Target, a fatty acid-binding protein-like sequence from Eubrachyura: MVQFNGTYKLEKNENLDAFLSKMDVGFMKRKMAGSVKPSVVIEVEGDKWKLVTHTPASTITWDFTLGTEVTLPTNEGREVKAVFTLEGNKLIQRSLTGKEAEVDNVREFTDDAFIMHLTHKESGLKCTRTFKRT

Starting antibody Fv, with heavy (HC) and light (LC) chains each numbered sequentially: VH: QVKLVESGGGVVQPGRSLRLSCEASGFTISSNAIHWVRQAPGKGLEWVAVIEVSSSNKYYADSVKGRFTISRDNSKNTVFMQMDSLRAEDTAVYYCHRFTIHNNKFEDYWGQGTLVTVSS VL: DIQMTQSPSTLSASVGDRVTITCRASQFGSIFFAWYQQKPGKAPKLLIYKASTLESGVPSRFSGSGSETHFTLTISSLQPDDVATYYCQENFVSQFTFGQGTKVEIK

In silico complex, binder last:
Amino acid sequence: MVQFNGTYKLEKNENLDAFLSKMDVGFMKRKMAGSVKPSVVIEVEGDKWKLVTHTPASTITWDFTLGTEVTLPTNEGREVKAVFTLEGNKLIQRSLTGKEAEVDNVREFTDDAFIMHLTHKESGLKCTRTFKRT
Amino acid sequence: QVKLVESGGGVVQPGRSLRLSCEASGFTISSNAIHWVRQAPGKGLEWVAVIEVSSSNKYYADSVKGRFTISRDNSKNTVFMQMDSLRAEDTAVYYCHRFTIHNNKFEDYWGQGTLVTVSS
Amino acid sequence: DIQMTQSPSTLSASVGDRVTITCRASQFGSIFFAWYQQKPGKAPKLLIYKASTLESGVPSRFSGSGSETHFTLTISSLQPDDVATYYCQENFVSQFTFGQGTKVEIK
């Protein structure tokens, strides 16, 4: 059984700048996003998930229940309505609104990391973000 | 419920040091980023420093880099700011500030501030 | 560099007047834009977040509007309790920045 709970820190991005550009994120925001390595603290109790993302400017808490619609801020300055489901070791974010709805977003967990897999549905452009357990 | 209480301010001569404390209650500092924001007399608000959940993630304004060090003691639920090589322009009220975004709401809490006066 | 500019720096008005404060922000959008009120000797108090959402307990005479780079705080009918300095604020990733402030006074 994969453990989800823990503190993870961004280790690397693959294709983040191009992906954010596809998502109409401006140059300054892309430069700032690429320059920081946020930490994510994950706490899971049954179907209730809490993801706390720490950046220099802010702490952003995502507090949701699997299967239940929730409105959340993104680090790129948007709001998204989403539903989360769990399939084995994969937390699947189904985004219902805005630019985020154009993206397949899956967080795949292992014992020592999670990998965030982003795919822009129409173009097939991919981005990965790897977070290592600390 | 959520409270932040600053202490450790005072009057000191240039070149001296002070250590500020920010004691938190109603939440756990180990799970929250904590900021210091200062305000010189009659002036606006200036961000100074932040310590994130990982104590290795600390950031400082250029005006204080190399002189100020932010730290925390989770067992005391307290954040510290060591201020070395103090200058007259560091004279300000120093606020401890917790700022978080919880889903679609801001959670914004400030302490009452502690005054630091740097003068001969 | 990204800068925030507020205008006016000082504003005098009579009780009951409509008061408008503007802020030119960077290009971070409205979700991370906020207005703060600060009374002398007190810590700042959040008034409006996400550009237009009132914080709990804030009187309905306060409103915020704007998008992209231009934001406005409005007090529909100025009251004596509204005498304060008002700051716009952005936060985004590594940017935590306040405007220079607008002092509101009763004439």

All structures and binding outcomes here are computed predictions, not experimental measurements.

## Variant 1

Q: What does changing LC valine 93 to tyrosine, in CDR-L3, do?

A: The modelled interaction gets stronger, making this the running best. Valine lay against target Met32 and Val36. Tyrosine keeps those contacts and a backbone hydrogen bond to target Ala57, reaches Ala33 and Asn75, and hydrogen-bonds to Glu76. Its ring probably covers the hydrophobic patch more fully while its hydroxyl serves the polar edge.

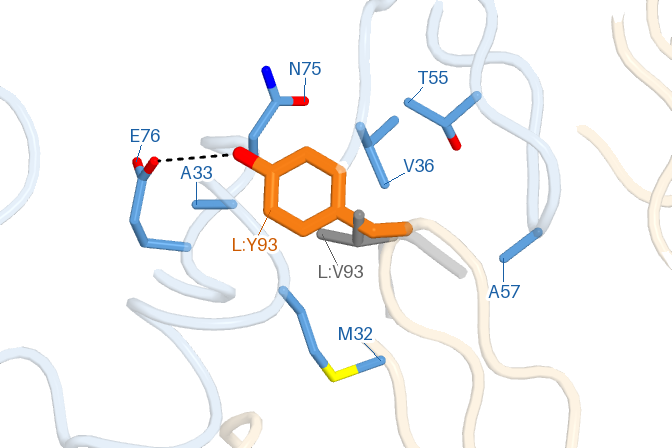
LC valine 93 to tyrosine (old side chain gray, new orange) near target Met32, Val36 and Glu76 (blue). These views use one predicted model apiece and draw its polar contacts as dashes; the description keeps to bonds found in a majority of the models.

## Variant 2

Q: What follows from HC valine 50 to histidine, serine 54 to threonine and tyrosine 59 to aspartate in CDR-H2, plus threonine 100 to glutamate in CDR-H3?

A: The set is predicted to be tolerated, leaving the running best unchanged. HC His50 adds a hydrogen bond to target Pro56's backbone, while HC Asp59 loses tyrosine's contact with that proline. Gain and loss may cancel.

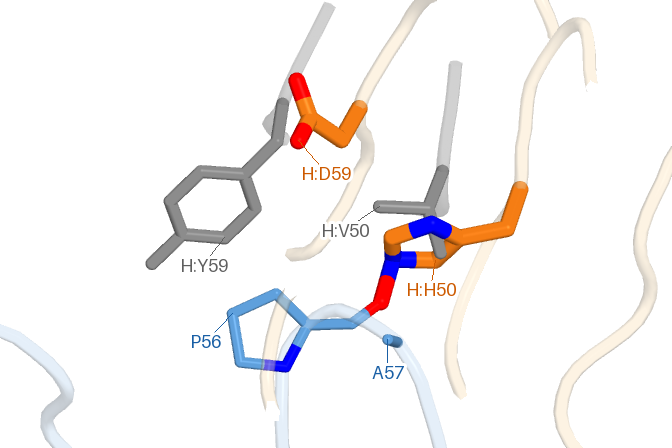
HC valine 50 to histidine and tyrosine 59 to aspartate, near target Pro56 and Ala57.

## Variant 3

Q: Consider HC tyrosine 59 to glutamine, isoleucine 101 to threonine and histidine 102 to arginine, with LC isoleucine 31 to lysine. How do they fare?

A: The variant ranks far lower and cannot be docked reliably. In CDR-H3, HC Ile101 had paired its backbone with target Thr59 and Thr61 and leaned on Ile60, while HC His102 hydrogen-bonded to target Asp63. Disturbing this strand pairing could explain the result, but no substitution is isolated.

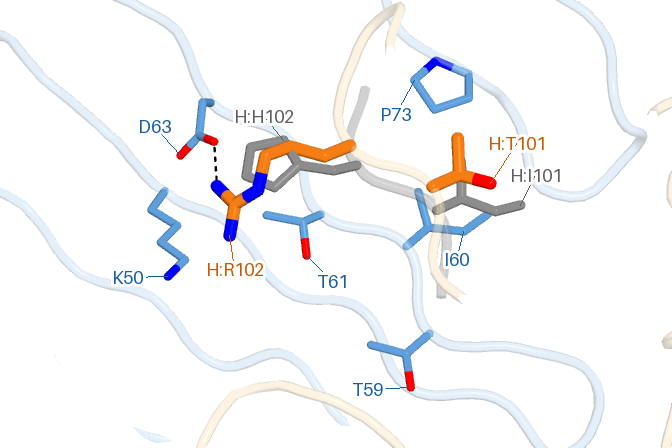
HC isoleucine 101 to threonine and histidine 102 to arginine, near target Ile60, Thr61 and Asp63.

## Variant 4

Q: What about HC serine 54 to phenylalanine, serine 56 to tyrosine, tyrosine 59 to serine and asparagine 103 to histidine?

A: They are predicted to be severely damaging, leaving no trustworthy placement. The serines had little or no target contact, whereas HC Asn103, in CDR-H3, hydrogen-bonded to the backbone of target Thr61 and Asp63 and rested against Leu72. Histidine may fit poorly there, though the other substitutions could contribute.

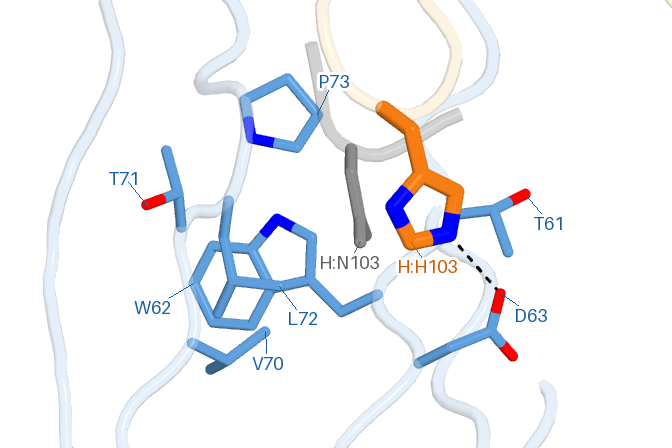
HC asparagine 103 to histidine, near target Thr61, Asp63 and Leu72.

## Variant 5

Q: How does the design respond to HC tyrosine 59 to valine and asparagine 104 to histidine, with LC isoleucine 31 to threonine and tyrosine 93 to asparagine?

A: The modelled interaction gets much weaker and the binding mode becomes uncertain. HC Asn104 had hydrogen-bonded to target Thr71's backbone, and LC Tyr93 had covered target Met32 and Val36. A small, polar asparagine probably cannot replace that ring, but blame cannot be apportioned.

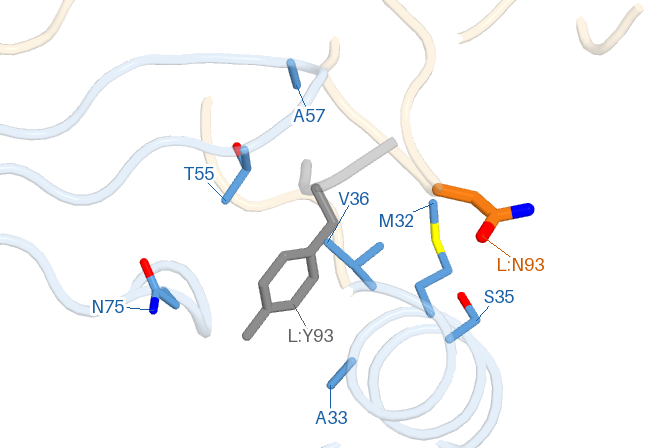
LC tyrosine 93 to asparagine, laid onto the earlier pose, near target Met32 and Val36.

## Variant 6

Q: What comes of HC serine 56 to isoleucine, with LC serine 30 to tyrosine, isoleucine 31 to asparagine and phenylalanine 92 to leucine?

A: The combination is expected to hurt badly. LC Tyr30, in CDR-L1, reaches target Lys29, Met32 and Ala57, but LC Asn31 and Leu92 only graze the target. Isoleucine had covered target Pro73 and Gly77 to Glu79, and phenylalanine Lys29, Met32 and Glu76. The light chain appears to settle differently.

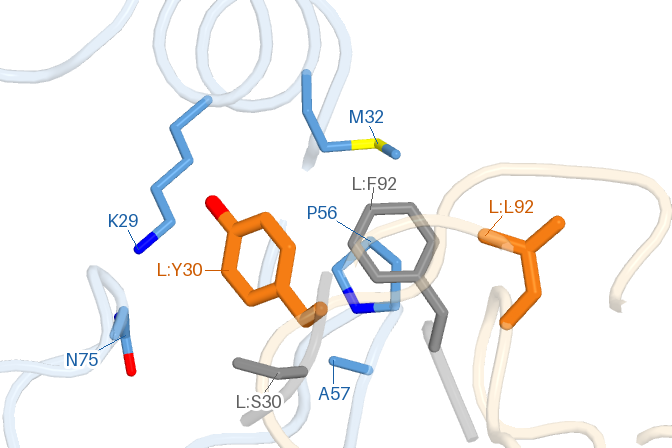
LC phenylalanine 92 to leucine and serine 30 to tyrosine near target Lys29 and Met32, with the old binder laid onto the new pose.

## Variant 7

Q: Does HC asparagine 32 to tyrosine, in CDR-H1, matter?

A: The ranking is essentially unchanged, so the running best stays. Asparagine only brushed target Thr59 and tyrosine finds no lasting partner, suggesting little is at stake here in this design.

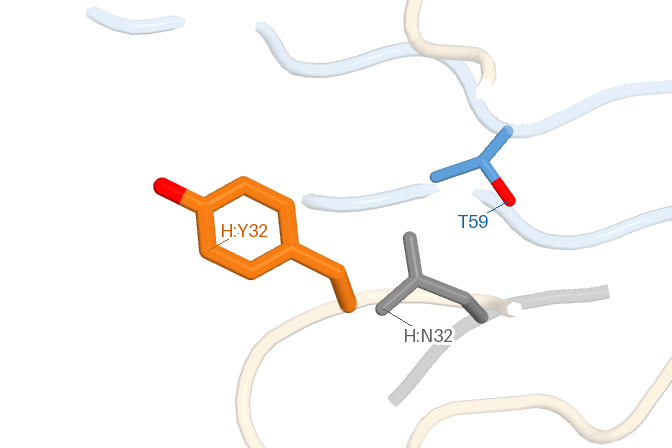
HC asparagine 32 to tyrosine, near target Thr59.

## Variant 8

Q: What is the effect of HC asparagine 103 to glutamine alone?

A: It ranks far lower. The hydrogen bonds to the backbone of target Thr61 and Asp63 survive, but contact with Leu72 goes, as does the bond from HC His35 to target Ala57. Glutamine offers the same amide one carbon farther out, so length appears critical.

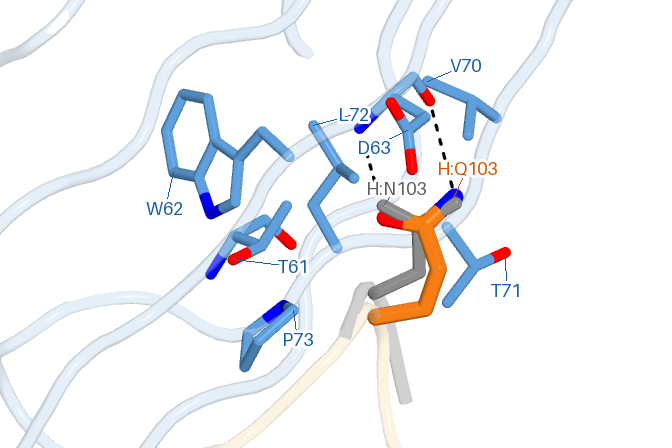
HC asparagine 103 to glutamine, near target Thr61, Asp63 and Leu72.

## Variant 9

Q: What happens with LC phenylalanine 28 to tyrosine, isoleucine 31 to leucine, phenylalanine 32 to leucine and phenylalanine 96 to aspartate?

A: The modelled interaction weakens sharply. CDR-L1 rearranges: LC Tyr28 meets target Met28 instead of Lys29 and Met32, LC Leu31 shifts to target Lys29, Asn75 and Glu76, and LC Leu32 loses target Ile60. LC Asp96 puts a charge beside nonpolar target Ala57, which may also cost something.

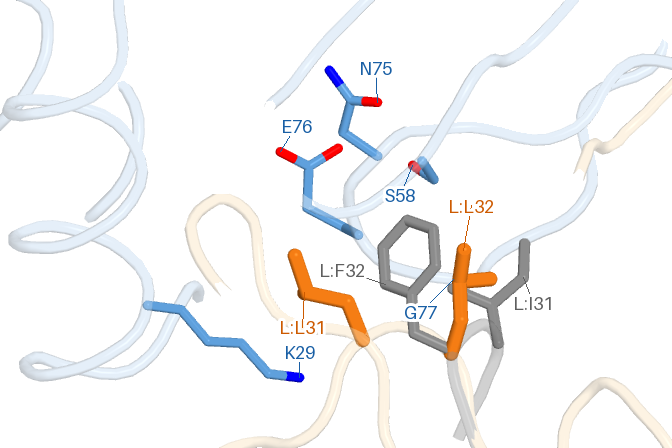
LC isoleucine 31 and phenylalanine 32 to leucine near target Asn75, Glu76 and Gly77, with the old binder laid onto the new pose.

## Variant 10

Q: And HC asparagine 103 to leucine?

A: This is predicted to be highly damaging, with no dependable complex. Leucine is similar in size but lacks the amide. Taken with the glutamine result, this suggests the site beside target Asp63 and Leu72 needs both short reach and polarity.

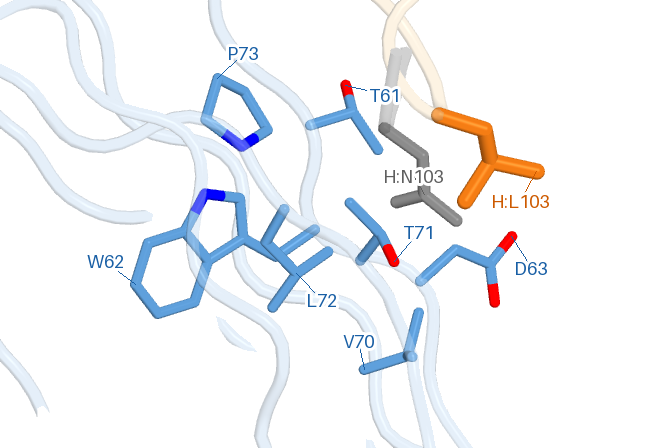
HC asparagine 103 to leucine, laid onto the earlier pose, near target Asp63 and Leu72.

## Variant 11

Q: Where does LC tyrosine 93 to phenylalanine rank?

A: It ranks lower. The ring still covers target Met32, Ala33 and Val36, but the Glu76 hydrogen bond and the Thr55 and Asn75 contacts disappear. Only the hydroxyl differs, so it probably helps seat the loop.

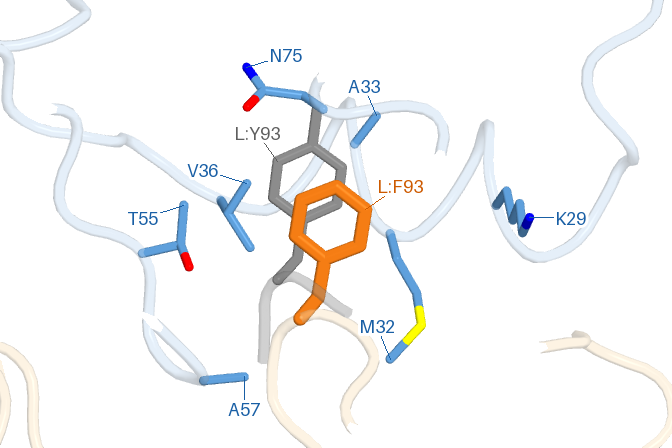
LC tyrosine 93 to phenylalanine, near target Met32, Val36 and Asn75.

## Variant 12

Q: What does HC threonine 100 to arginine do?

A: It is predicted to be tolerated and is not retained. Arginine lies against target Thr59, as threonine and glutamate did, although HC His35 loses its bond to target Ala57. Charge seems unimportant here.

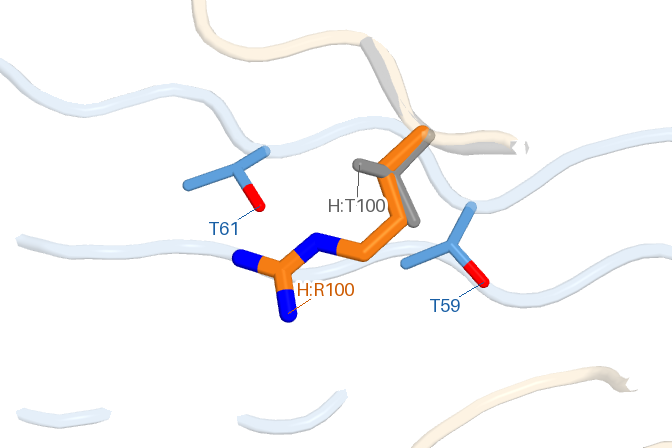
HC threonine 100 to arginine, near target Thr59 and Thr61.

## Variant 13

Q: How does HC valine 53 to phenylalanine, in CDR-H2, compare?

A: The substitution is expected to help and joins the running best. Valine touched only target His54, while phenylalanine also reaches Ser39. The broad ring plausibly covers more of this strand surface.

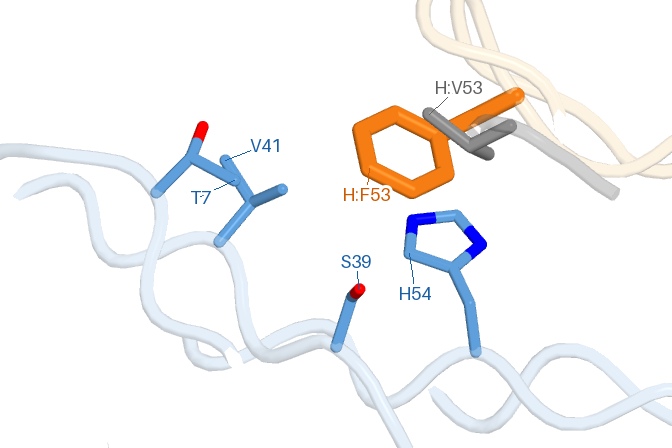
HC valine 53 to phenylalanine, near target Ser39 and His54.

## Variant 14

Q: What results from HC phenylalanine 53 to tryptophan, with LC glycine 29 to glutamate, isoleucine 31 to leucine and phenylalanine 32 to proline?

A: The variant ranks about level, so the running best stands. HC Trp53 keeps target Ser39 and His54, and LC Glu29 gains a hydrogen bond to target Gly26's backbone. LC Leu31 trades its old partners for target Glu76, and LC Pro32 loses touch with the target. CDR-L1 apparently has more than one workable arrangement.

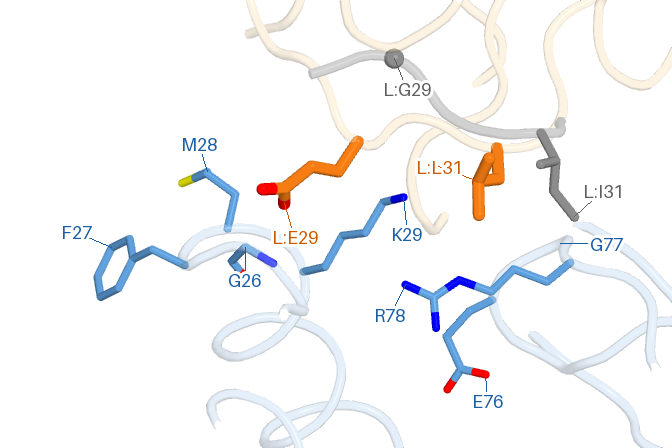
LC isoleucine 31 to leucine and glycine 29 to glutamate near target Gly26, Lys29 and Glu76, with the old binder laid onto the new pose.

## Variant 15

Q: What about HC serine 54 to aspartate?

A: It is predicted to be neutral and is set aside. Neither side chain keeps contact with the target, which probably explains the indifference.

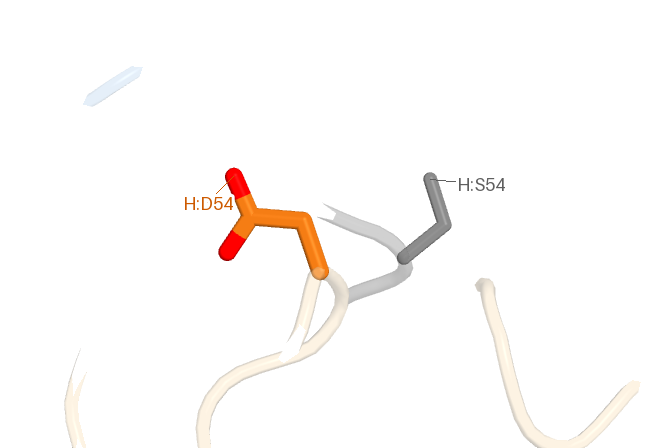
HC serine 54 to aspartate, with no target residue close enough to draw.

## Variant 16

Q: How does LC phenylalanine 92 to asparagine, in CDR-L3, fare?

A: The modelled interaction gets weaker. Asparagine keeps target Met32 but loses Lys29 and Glu76, and LC Ile31 lets go of target Gly77. A broad ring probably spans these side chains better than a small amide.

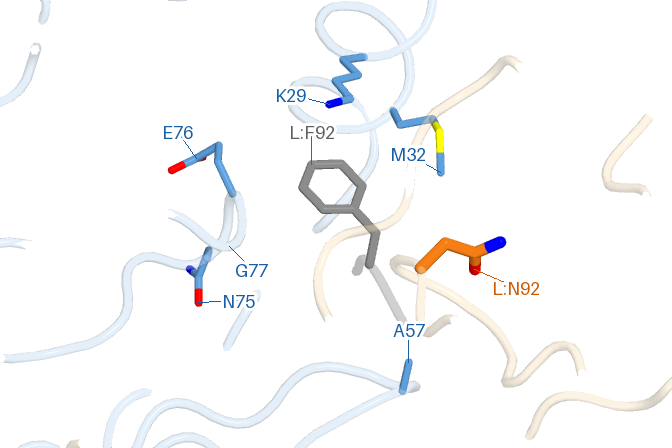
LC phenylalanine 92 to asparagine, near target Lys29, Met32 and Glu76.

## Variant 17

Q: What follows from HC serine 54 to aspartate and threonine 100 to serine, with LC phenylalanine 32 to tyrosine and serine 94 to tyrosine?

A: The set is predicted to be advantageous and becomes the running best. LC Tyr32 gives up target Ile60 and Pro73 but hydrogen-bonds to Thr74's backbone. LC Tyr94 keeps serine's contact with target Pro56, and HC Ser100 stays on target Thr59, which gains hydrogen bonds from HC Ser31 and Asn32. Aspartate alone made no difference, but the credit cannot otherwise be assigned.

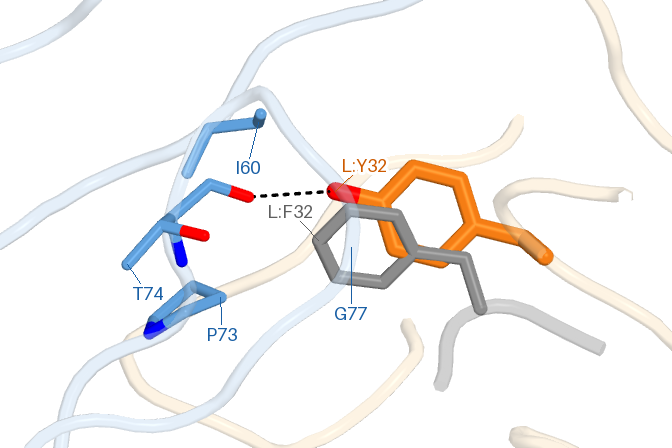
LC phenylalanine 32 to tyrosine, near target Pro73, Thr74 and Gly77.

## What the predictions favor

Variant 17 is the best overall, ranking far above the start with a confidently modelled interface. It carries HC Phe53, Asp54 and Ser100 and LC Tyr32, Tyr93 and Tyr94.

Final sequence: VH: QVKLVESGGGVVQPGRSLRLSCEASGFTISSNAIHWVRQAPGKGLEWVAVIEFDSSNKYYADSVKGRFTISRDNSKNTVFMQMDSLRAEDTAVYYCHRFSIHNNKFEDYWGQGTLVTVSS VL: DIQMTQSPSTLSASVGDRVTITCRASQFGSIYFAWYQQKPGKAPKLLIYKASTLESGVPSRFSGSGSETHFTLTISSLQPDDVATYYCQENFYYQFTFGQGTKVEIK

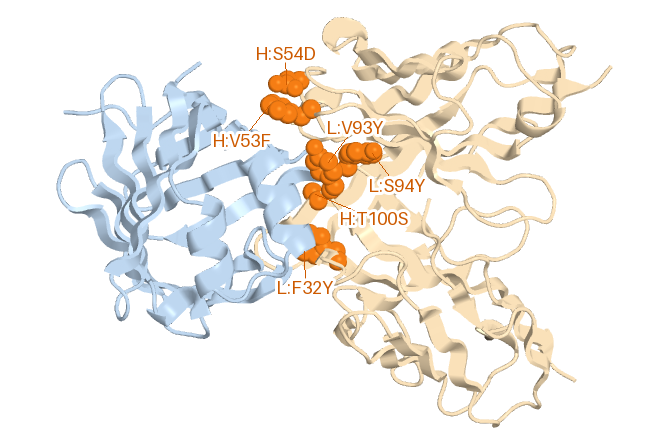
The final complex, with the target pale blue, the binder pale orange and side chains that differ from the start as orange spheres.

The predictions favor keeping HC Ile101, His102 and Asn103 along target Thr59 to Asp63, with a short amide at HC 103. They favor aromatic rings at LC 92 and 93 over target Met32 and its neighbours, and at HC 53 over target Ser39 and His54. Tyrosine outranks phenylalanine at LC 93, although its bond to target Glu76 is absent from the final model. LC Tyr32 and Tyr94 belong to the best design, though their individual value is untested.

HC 54 and 100 appear permissive. The changes to avoid are lengthening HC Asn103 or making it nonpolar, shrinking the CDR-L3 rings at LC 92 and 93, and removing the hydroxyl of LC Tyr93.